Side-chain preferences of a nanobody designed against a Methanomethylovorans acylphosphatase

The target was an acylphosphatase from Methanomethylovorans, with the sequence: MVPEYPFMDDGRVLIEVRVCGRVQGVFFRQFTKNTAQELGIVGYARNLSDGCVQVLAEGPKQFVDAFVQRLRVGPPLSRVDSLDVEWKQPSGEFTSFVIRR

Design began from this nanobody (VHH) of 120 residues: QVQLQESGGGLVQPGGSLRLSCAASGFTFSTAVMSWVRQAPGEGREWVSSISKTGAYIYYADSVKGRFTIARDNVKNTLYLLMDSLKSDDTAVYYCARYAVGPGGSGYSWGQGTQVTVSS

The predicted pose of the binder on its target:
């Protein structure tokens, strides 16, 4: 009998994050993309008209949790005043992390 | 084809140490986030630790913080788990896991596992 490889529920989550503060014009979206790529997170980041940044992030829960902690720090010139997370059903439609307009 | 082969398990006494290895092939190891996952008899899978592509970010389950160390060697395509201060609760099959996202879906790939038994 060929050895059986166990399957594991991937524990994947999808979050939508609204990040507000001094987060536009300070390379926040690029910081977010670089962090996501290092952690294997897919989705996007985009600037909102009210000055906040919207981030969609999909990946295993532990990686997504780590990702959120990095966003709270942000890049050097940023100031994160608030970070609100909404949990969503994973869609599976993302294959990379991109900056969106 | 992705292959992950764990080794280094065995029987140890409480308080002992083990070093697990995972040899990886069939993919570009340095581009993958890697994890250790364990499963005790009759229980579900428990995530243990993860390490980012370059090793810049490392995360542990609360149950193993301070006792276990995850590391990777991207030249040798090998993932490690150094386990210190082992307890009976650490008894499990330990799996090396690769998380993948692609057009065919997402999920973990893992190997056959290596048995760790902590027994007084």
């Amino acid at each position: 009998m060929v050895p059986e490889y166990p399957f594991m529920d991937d524990g994947r989550v999808l979050i939508e994050v609204r990040v507000c503060g001094r987060v536009q014009g300070v390379f926040f979206r690029q910081f977010t993309k670089n962090t996501a790529q290092e952690l294997g997170i897919v989705g996007y980041a985009r600037n909102l008209s009210d000055g906040c940044v919207q981030v969609l992030a999909e990946g295993p829960k532990q990686f997504v949790d780590a990702f959120v902690q990095r966003l709270r720090v942000g890049p050097p010139l940023s100031r994160v005043d608030s970070l609100d997370v909404e949990w969503k059903q994973p869609s599976g439609e993302f294959t990379s992390f991109v900056i969106r307009r | 084809q992705v292959q992950l082969q764990e080794s280094g398990g065995g029987l140890v006494q409480p308080g002992g140490s083990l070093r697990l290895s995972c040899a990886a092939s069939g993919f570009t190891f340095s581009t993958a986030v890697m994890s250790w996952v364990r499963q005790a008899p009759g229980e579900g899978r428990e995530w243990v630790s993860s390490i980012s592509k370059t090793g810049a970010y490392i995360y542990y389950a609360d149950s193993v913080k301070g006792r276990f160390t995850i590391a990777r060697d991207n030249v040798k395509n090998t993932l490690y788990l150094l386990m210190d201060s082992l307890k009976s609760d650490d008894t499990a099959v330990y799996y090396c896991a690769r998380y993948a996202v692609g057009p065919g879906g997402s999920g973990y790939s893992w190997g056959q596992g290596t048995q760790v038994t902590v027994s007084s």

The site on the target comprised helical residues (Q37, E38, L39, Q62, F63, A66 and R70), strand residues including R12 and P60, and loops around M8, G40 and T95. Numbering is sequential along each chain and follows no antibody scheme. All structures were modelled, and every gain, loss or lack of change was estimated by computation rather than measured. Each step mutated the best design so far, termed the parent, and was compared with it.

Step 1. Y59F removed the hydroxyl from a CDR2 tyrosine that rested against target Q62. Predicted affinity rose, and the variant became the parent. F59 contacted target L39, F63 and A66, suggesting that the less polar ring better suited this hydrophobic patch. Binder A56 also gained contact with target E38.

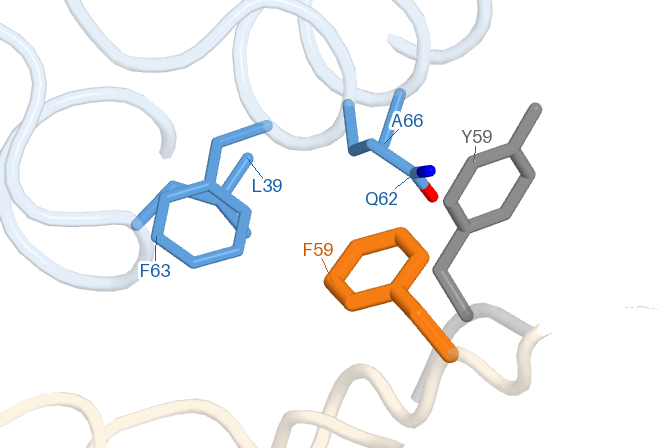
Y59F is shown with the old side chain in gray, the new one in orange and target L39, Q62, F63 and A66 in blue. These views use one predicted model apiece and draw its polar contacts as dashes; the text goes by what most predictions agree on, which may be fewer bonds.

Step 2. T54N replaced a CDR2 threonine that lay against target E38 and hydrogen-bonded to it through both backbone and side chain. The variant underperformed in silico and was discarded. N54 kept the same interactions, so the contacts did not explain the decline.

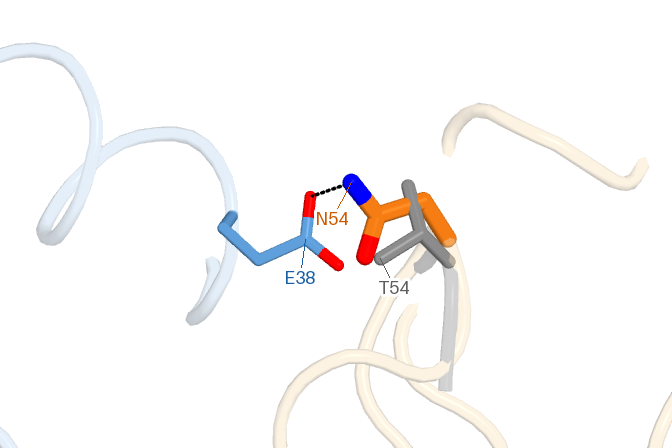
T54N is shown beside target E38.

Step 3. Y108N put a small amide in place of a CDR3 ring that, in the parent, contacted target D10. Predicted binding was essentially unchanged, and the parent was kept. N108 only grazed target Y5 and F7. The nanobody shifted, bringing its S35 and Y99 against target F7 while its K53 lost a hydrogen bond to the target Q37 backbone, changes that may have offset each other.

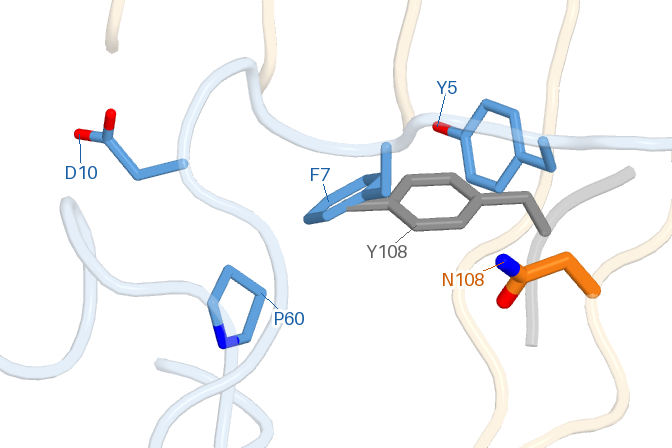
Y108N is shown with target Y5, F7, D10 and P60.

Step 4. Y108H exchanged the same tyrosine, next to target D10, for a smaller polar ring. The variant was comparable by the score and was not adopted. In a shifted pose, binder H108 and Y99 met target F7, and binder W47 met target M8. Position 108 thus appeared tolerant, perhaps because this target loop offered alternative contacts.

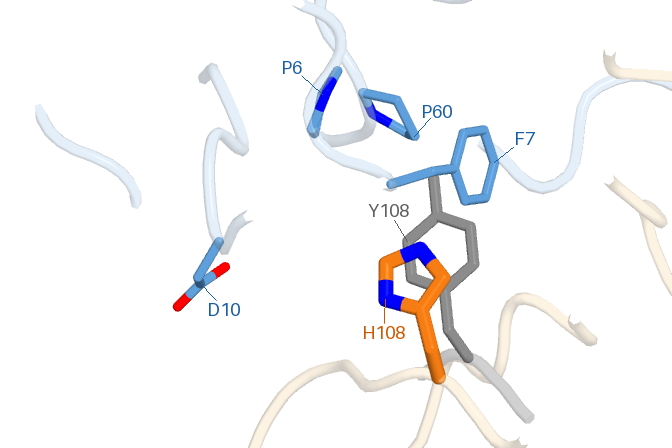
Y108H is shown with target P6, F7, D10 and P60.

Step 5. T54I+Y57Q+F59D altered CDR2, where T54 hydrogen-bonded to target E38 and F59 covered target L39, F63 and A66. Y57 lay along target E38, L39 and R70, hydrogen-bonding to the last. Predicted affinity fell sharply, and the variant was rejected. It could not be placed reliably on the target. Losing two rings and bringing a carboxylate to a hydrophobic patch were plausible causes, although no mutation was isolated.

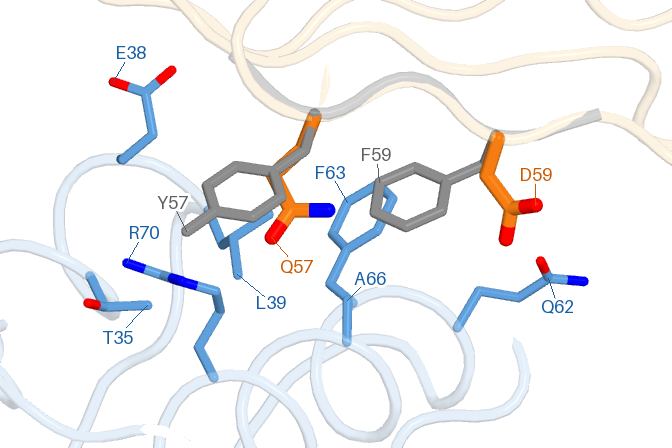
Y57Q+F59D is overlaid on the parent's pose with target T35, E38, L39, Q62, F63, A66 and R70.

Step 6. V33I+S35F+A100R enlarged two CDR1 residues and one in CDR3. V33 touched target L39 and F63, whereas S35 and A100 had no consistent partner. The combination outperformed the parent in silico and replaced it. I33 additionally reached target G40 and P60, F35 met target P60 and F63, and R100 made no stable contact. Binder S50 gained a hydrogen bond to target Q62 and binder W110 reached target F7, while binder F59 left target L39. Fuller hydrophobic packing by CDR1 was a likely explanation, but the contributions were not separated.

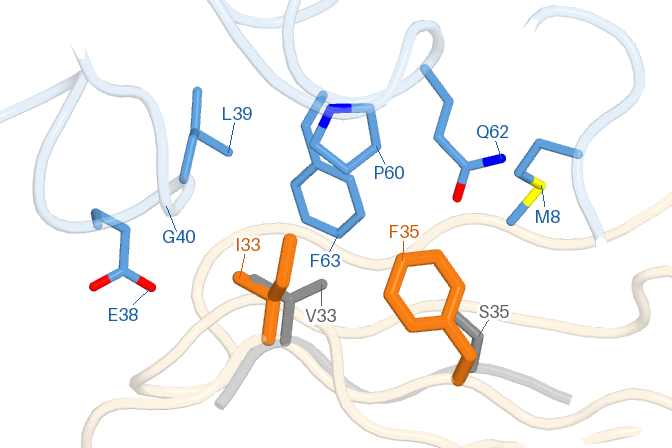
V33I+S35F is shown with target M8, E38, L39, G40, P60, Q62 and F63.

Step 7. F59L substituted an aliphatic side chain for the ring lying on target F63 and A66. The variant was predicted to bind more weakly, so F59 stayed. L59 touched target Q62 and F63, but binder I33 lost target P60, binder F35 lost target F63, and the bond from binder S50 to target Q62 disappeared. The ring may therefore have helped seat neighbouring residues.

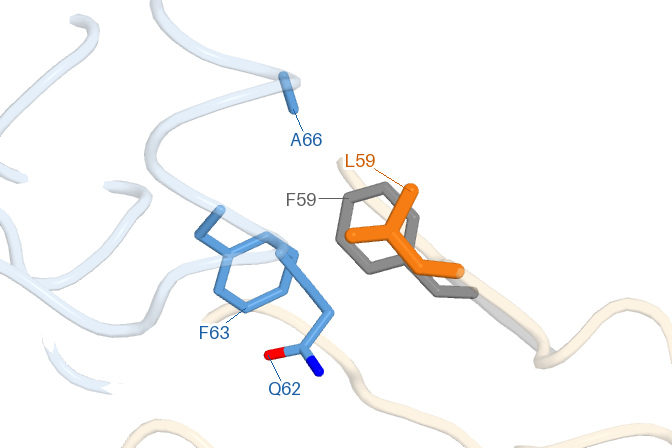
F59L is shown with target Q62, F63 and A66.

Step 8. G102Y added a large side chain at a CDR3 glycine that only brushed target T95. The variant was superior by the score and was carried forward. Y102 itself remained in marginal contact with T95, but binder P103 now rested on that residue, and binder G104 formed a backbone-to-backbone hydrogen bond with target G92. The benefit was probably indirect, since replacing a flexible glycine can favor a different loop conformation.

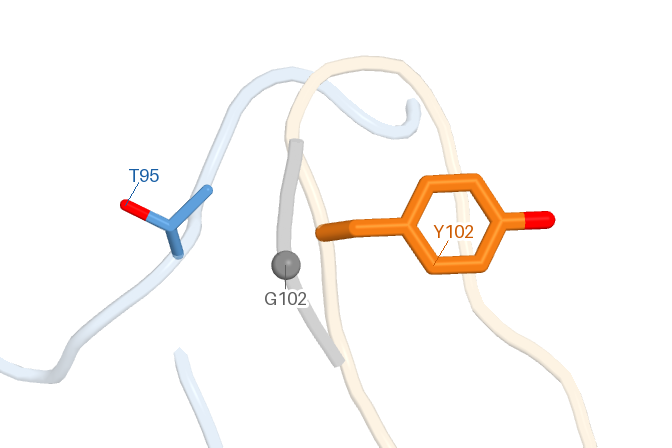
G102Y is shown beside target T95.

Step 9. T54S+I58T+Y108F changed the threonine bonded to target E38, a CDR2 isoleucine without lasting target contact, and a tyrosine that now skimmed target E4, F7, M8 and P60. The set was predicted to improve binding and was retained. S54 kept both hydrogen bonds to E38 with less packing, T58 found no steady partner, and F108 settled against target M8. Binder S50 lost its bond to target Q62, present again in this parent, and binder A56 lost contact with E38. Pairing phenylalanine with methionine may have helped, though Y108F was not tested alone.

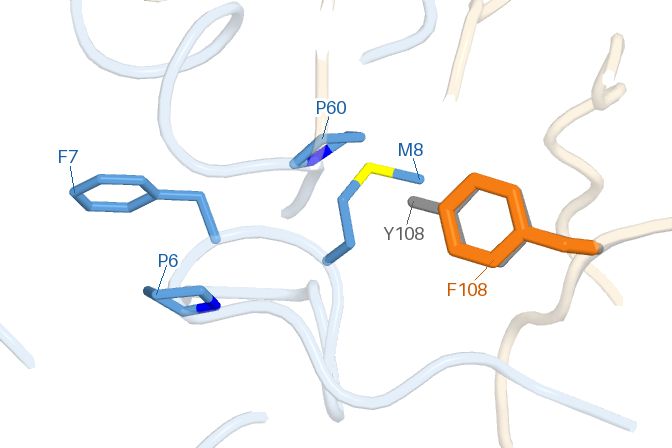
Y108F is shown with target P6, F7, M8 and P60.

Step 10. F35Y added a hydroxyl to the ring contacting target M8, P60 and F63. Predicted affinity held roughly level, and the parent remained. Y35 kept M8 and F63 but not P60, and binder I33 lost target L39. The hydroxyl seemed tolerated, although it gained no hydrogen bond to the target.

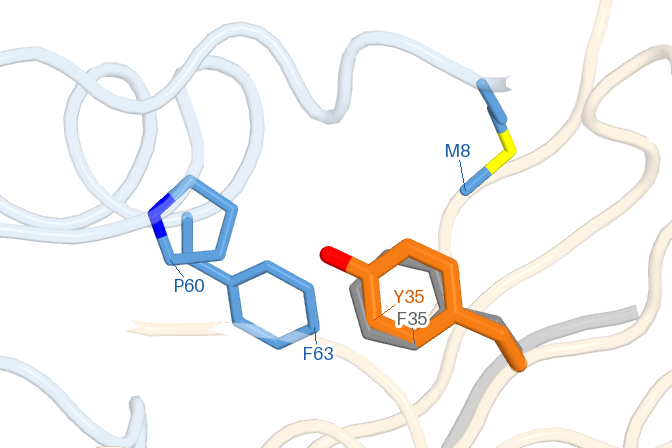
F35Y is shown with target M8, P60 and F63.

Step 11. S52K lengthened a CDR2 serine that touched and hydrogen-bonded to target E38. The variant was far inferior by the score and was dropped. No dependable binding pose emerged. Although lysine complements glutamate in charge, the space probably accommodated only a short side chain.

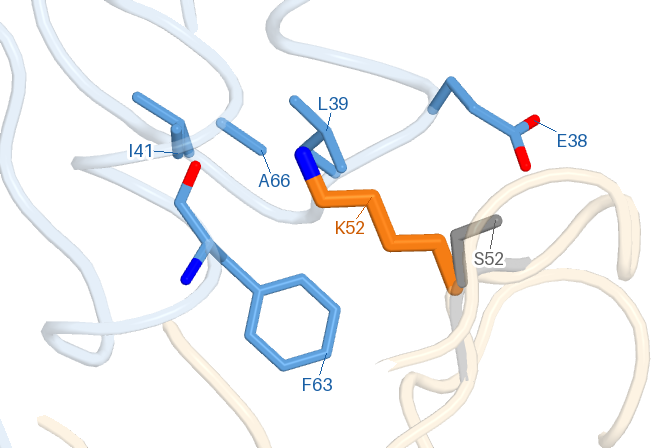
S52K is overlaid on the parent's pose with target E38, L39, I41, F63 and A66.

Step 12. I33V+K53A+S54I changed CDR1 and CDR2 together. I33 contacted target L39, P60 and F63, K53 lay against and hydrogen-bonded to target Q37 and E38, and S54 bonded to E38. The variant was predicted to bind much more weakly and was set aside. V33 lost P60, A53 lost Q37, and I54 lacked the side-chain bond to E38. Backbone bonds to E38 persisted, with a new one from binder A56, but apparently could not compensate for the combined side-chain losses.

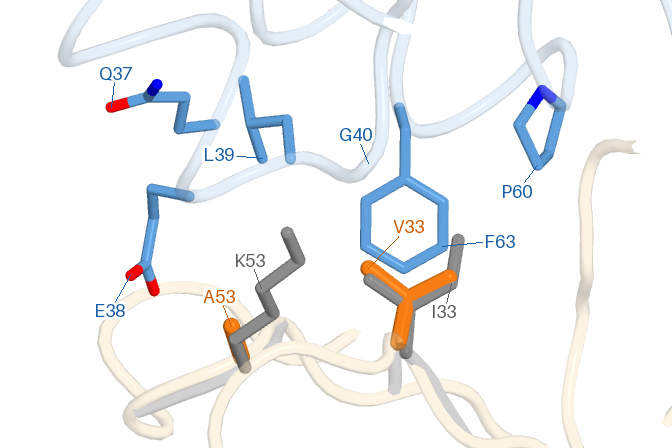
I33V+K53A is shown with target Q37, E38, L39, G40, P60 and F63.

Step 13. S52R placed arginine at the serine bonded to target E38. Predicted affinity fell steeply, and S52 was kept. As with lysine, the modelled complex was too uncertain to assign contacts, again suggesting that bulk outweighed any charge attraction.

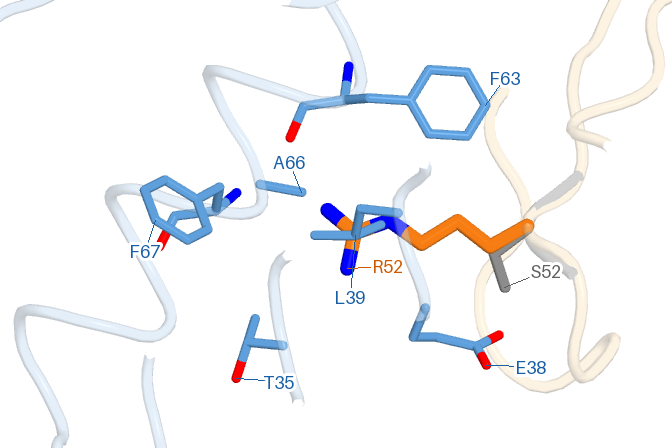
S52R is overlaid on the parent's pose with target T35, E38, L39, F63, A66 and F67.

Step 14. Y57R replaced the tyrosine that spanned target E38, L39 and R70 and hydrogen-bonded to R70. The mutation was predicted to impair binding severely and was rejected. The nanobody's position on the target became uncertain. Arginine probably sacrificed the aromatic packing while bringing a like charge near R70.

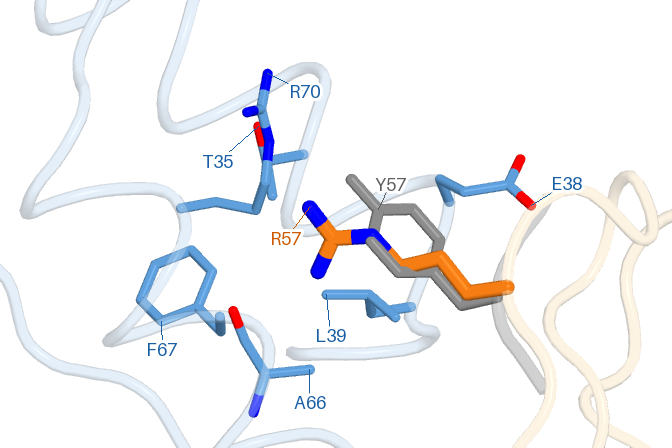
Y57R is overlaid on the parent's pose with target T35, E38, L39, A66, F67 and R70.

Step 15. I33S introduced a small polar residue where isoleucine met target L39, P60 and F63. The variant underperformed greatly in silico, leaving the parent in place. S33 retained only F63, and binder K53 lost one backbone hydrogen bond to target E38. Hydrophobic bulk here appeared both to cover the patch and to support the adjacent CDR2 contacts.

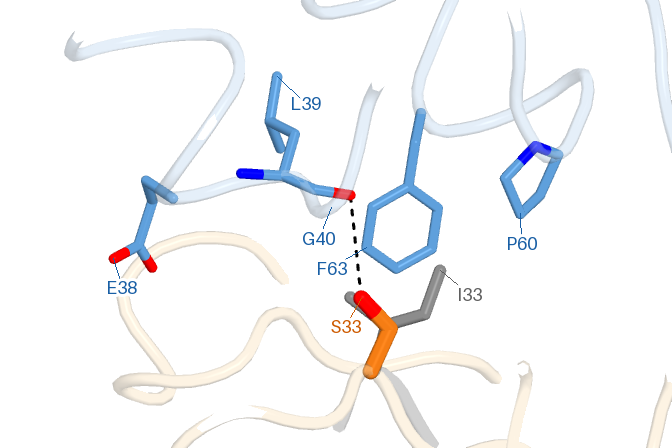
I33S is shown with target E38, L39, G40, P60 and F63.

Step 16. K53L+S54H+F59I replaced the lysine engaging target Q37 and E38, the serine bonded to E38, and the ring on target Q62, F63 and A66. By the score, the variant was markedly inferior, and it was discarded. L53 lost Q37 and I59 kept only F63, although H54 preserved the bonds to E38 and binder G55 and A56 added backbone bonds to it. Binder F35 lost target F63, and binder G104 lost its bond to target G92. Extra bonds to E38 seemingly did not offset these losses, which could not be assigned to one mutation.

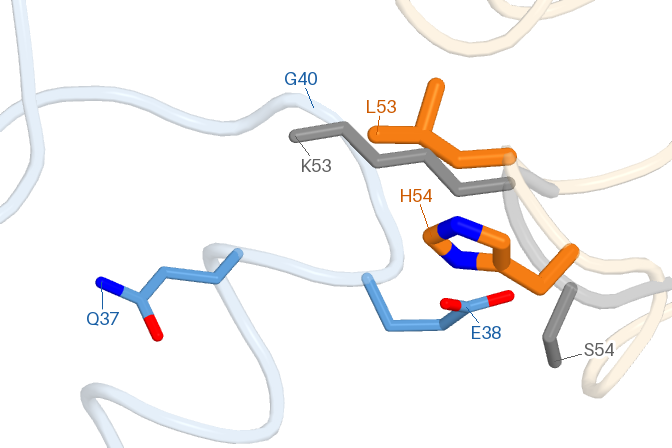
K53L+S54H is shown with target Q37, E38 and G40.

The best design came from step 9 and carried V33I+S35F+T54S+I58T+Y59F+A100R+G102Y+Y108F. It was predicted to bind far more tightly than the starting nanobody, and its interface was modelled with confidence.

Its sequence was: QVQLQESGGGLVQPGGSLRLSCAASGFTFSTAIMFWVRQAPGEGREWVSSISKSGAYTFYADSVKGRFTIARDNVKNTLYLLMDSLKSDDTAVYYCARYRVYPGGSGFSWGQGTQVTVSS

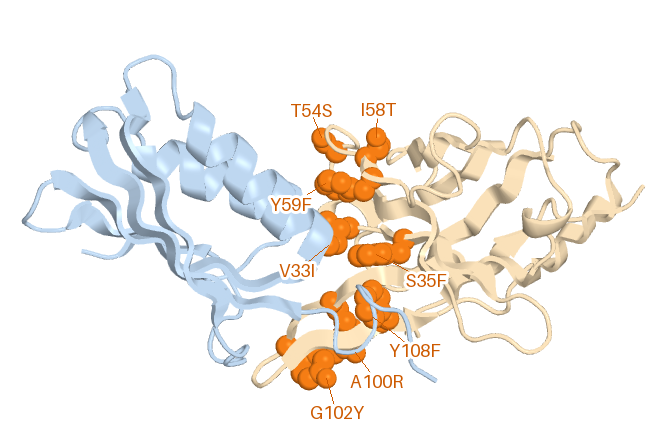
The final complex is shown with the target in pale blue, the binder in pale orange and the side chains that differ from the start as orange spheres.

Overall, the predictions favored hydrophobic coverage of target L39, P60, F63 and A66. On the binder, this meant isoleucine at 33, an aromatic ring at 35 (both introduced together), and phenylalanine rather than tyrosine or leucine at 59. Around target Q37 and E38, they favored binder S52, K53 and a small hydroxyl-bearing residue at 54, with Y57 extending to target R70. At the periphery, binder Y102 appeared to help CDR3 reach target G92 and T95, while position 108 tolerated several side chains. The predictions disfavored long cationic residues at 52, arginine at 57, serine at 33, asparagine at 54, and combinations that stripped CDR2 of its rings or side-chain hydrogen bonds.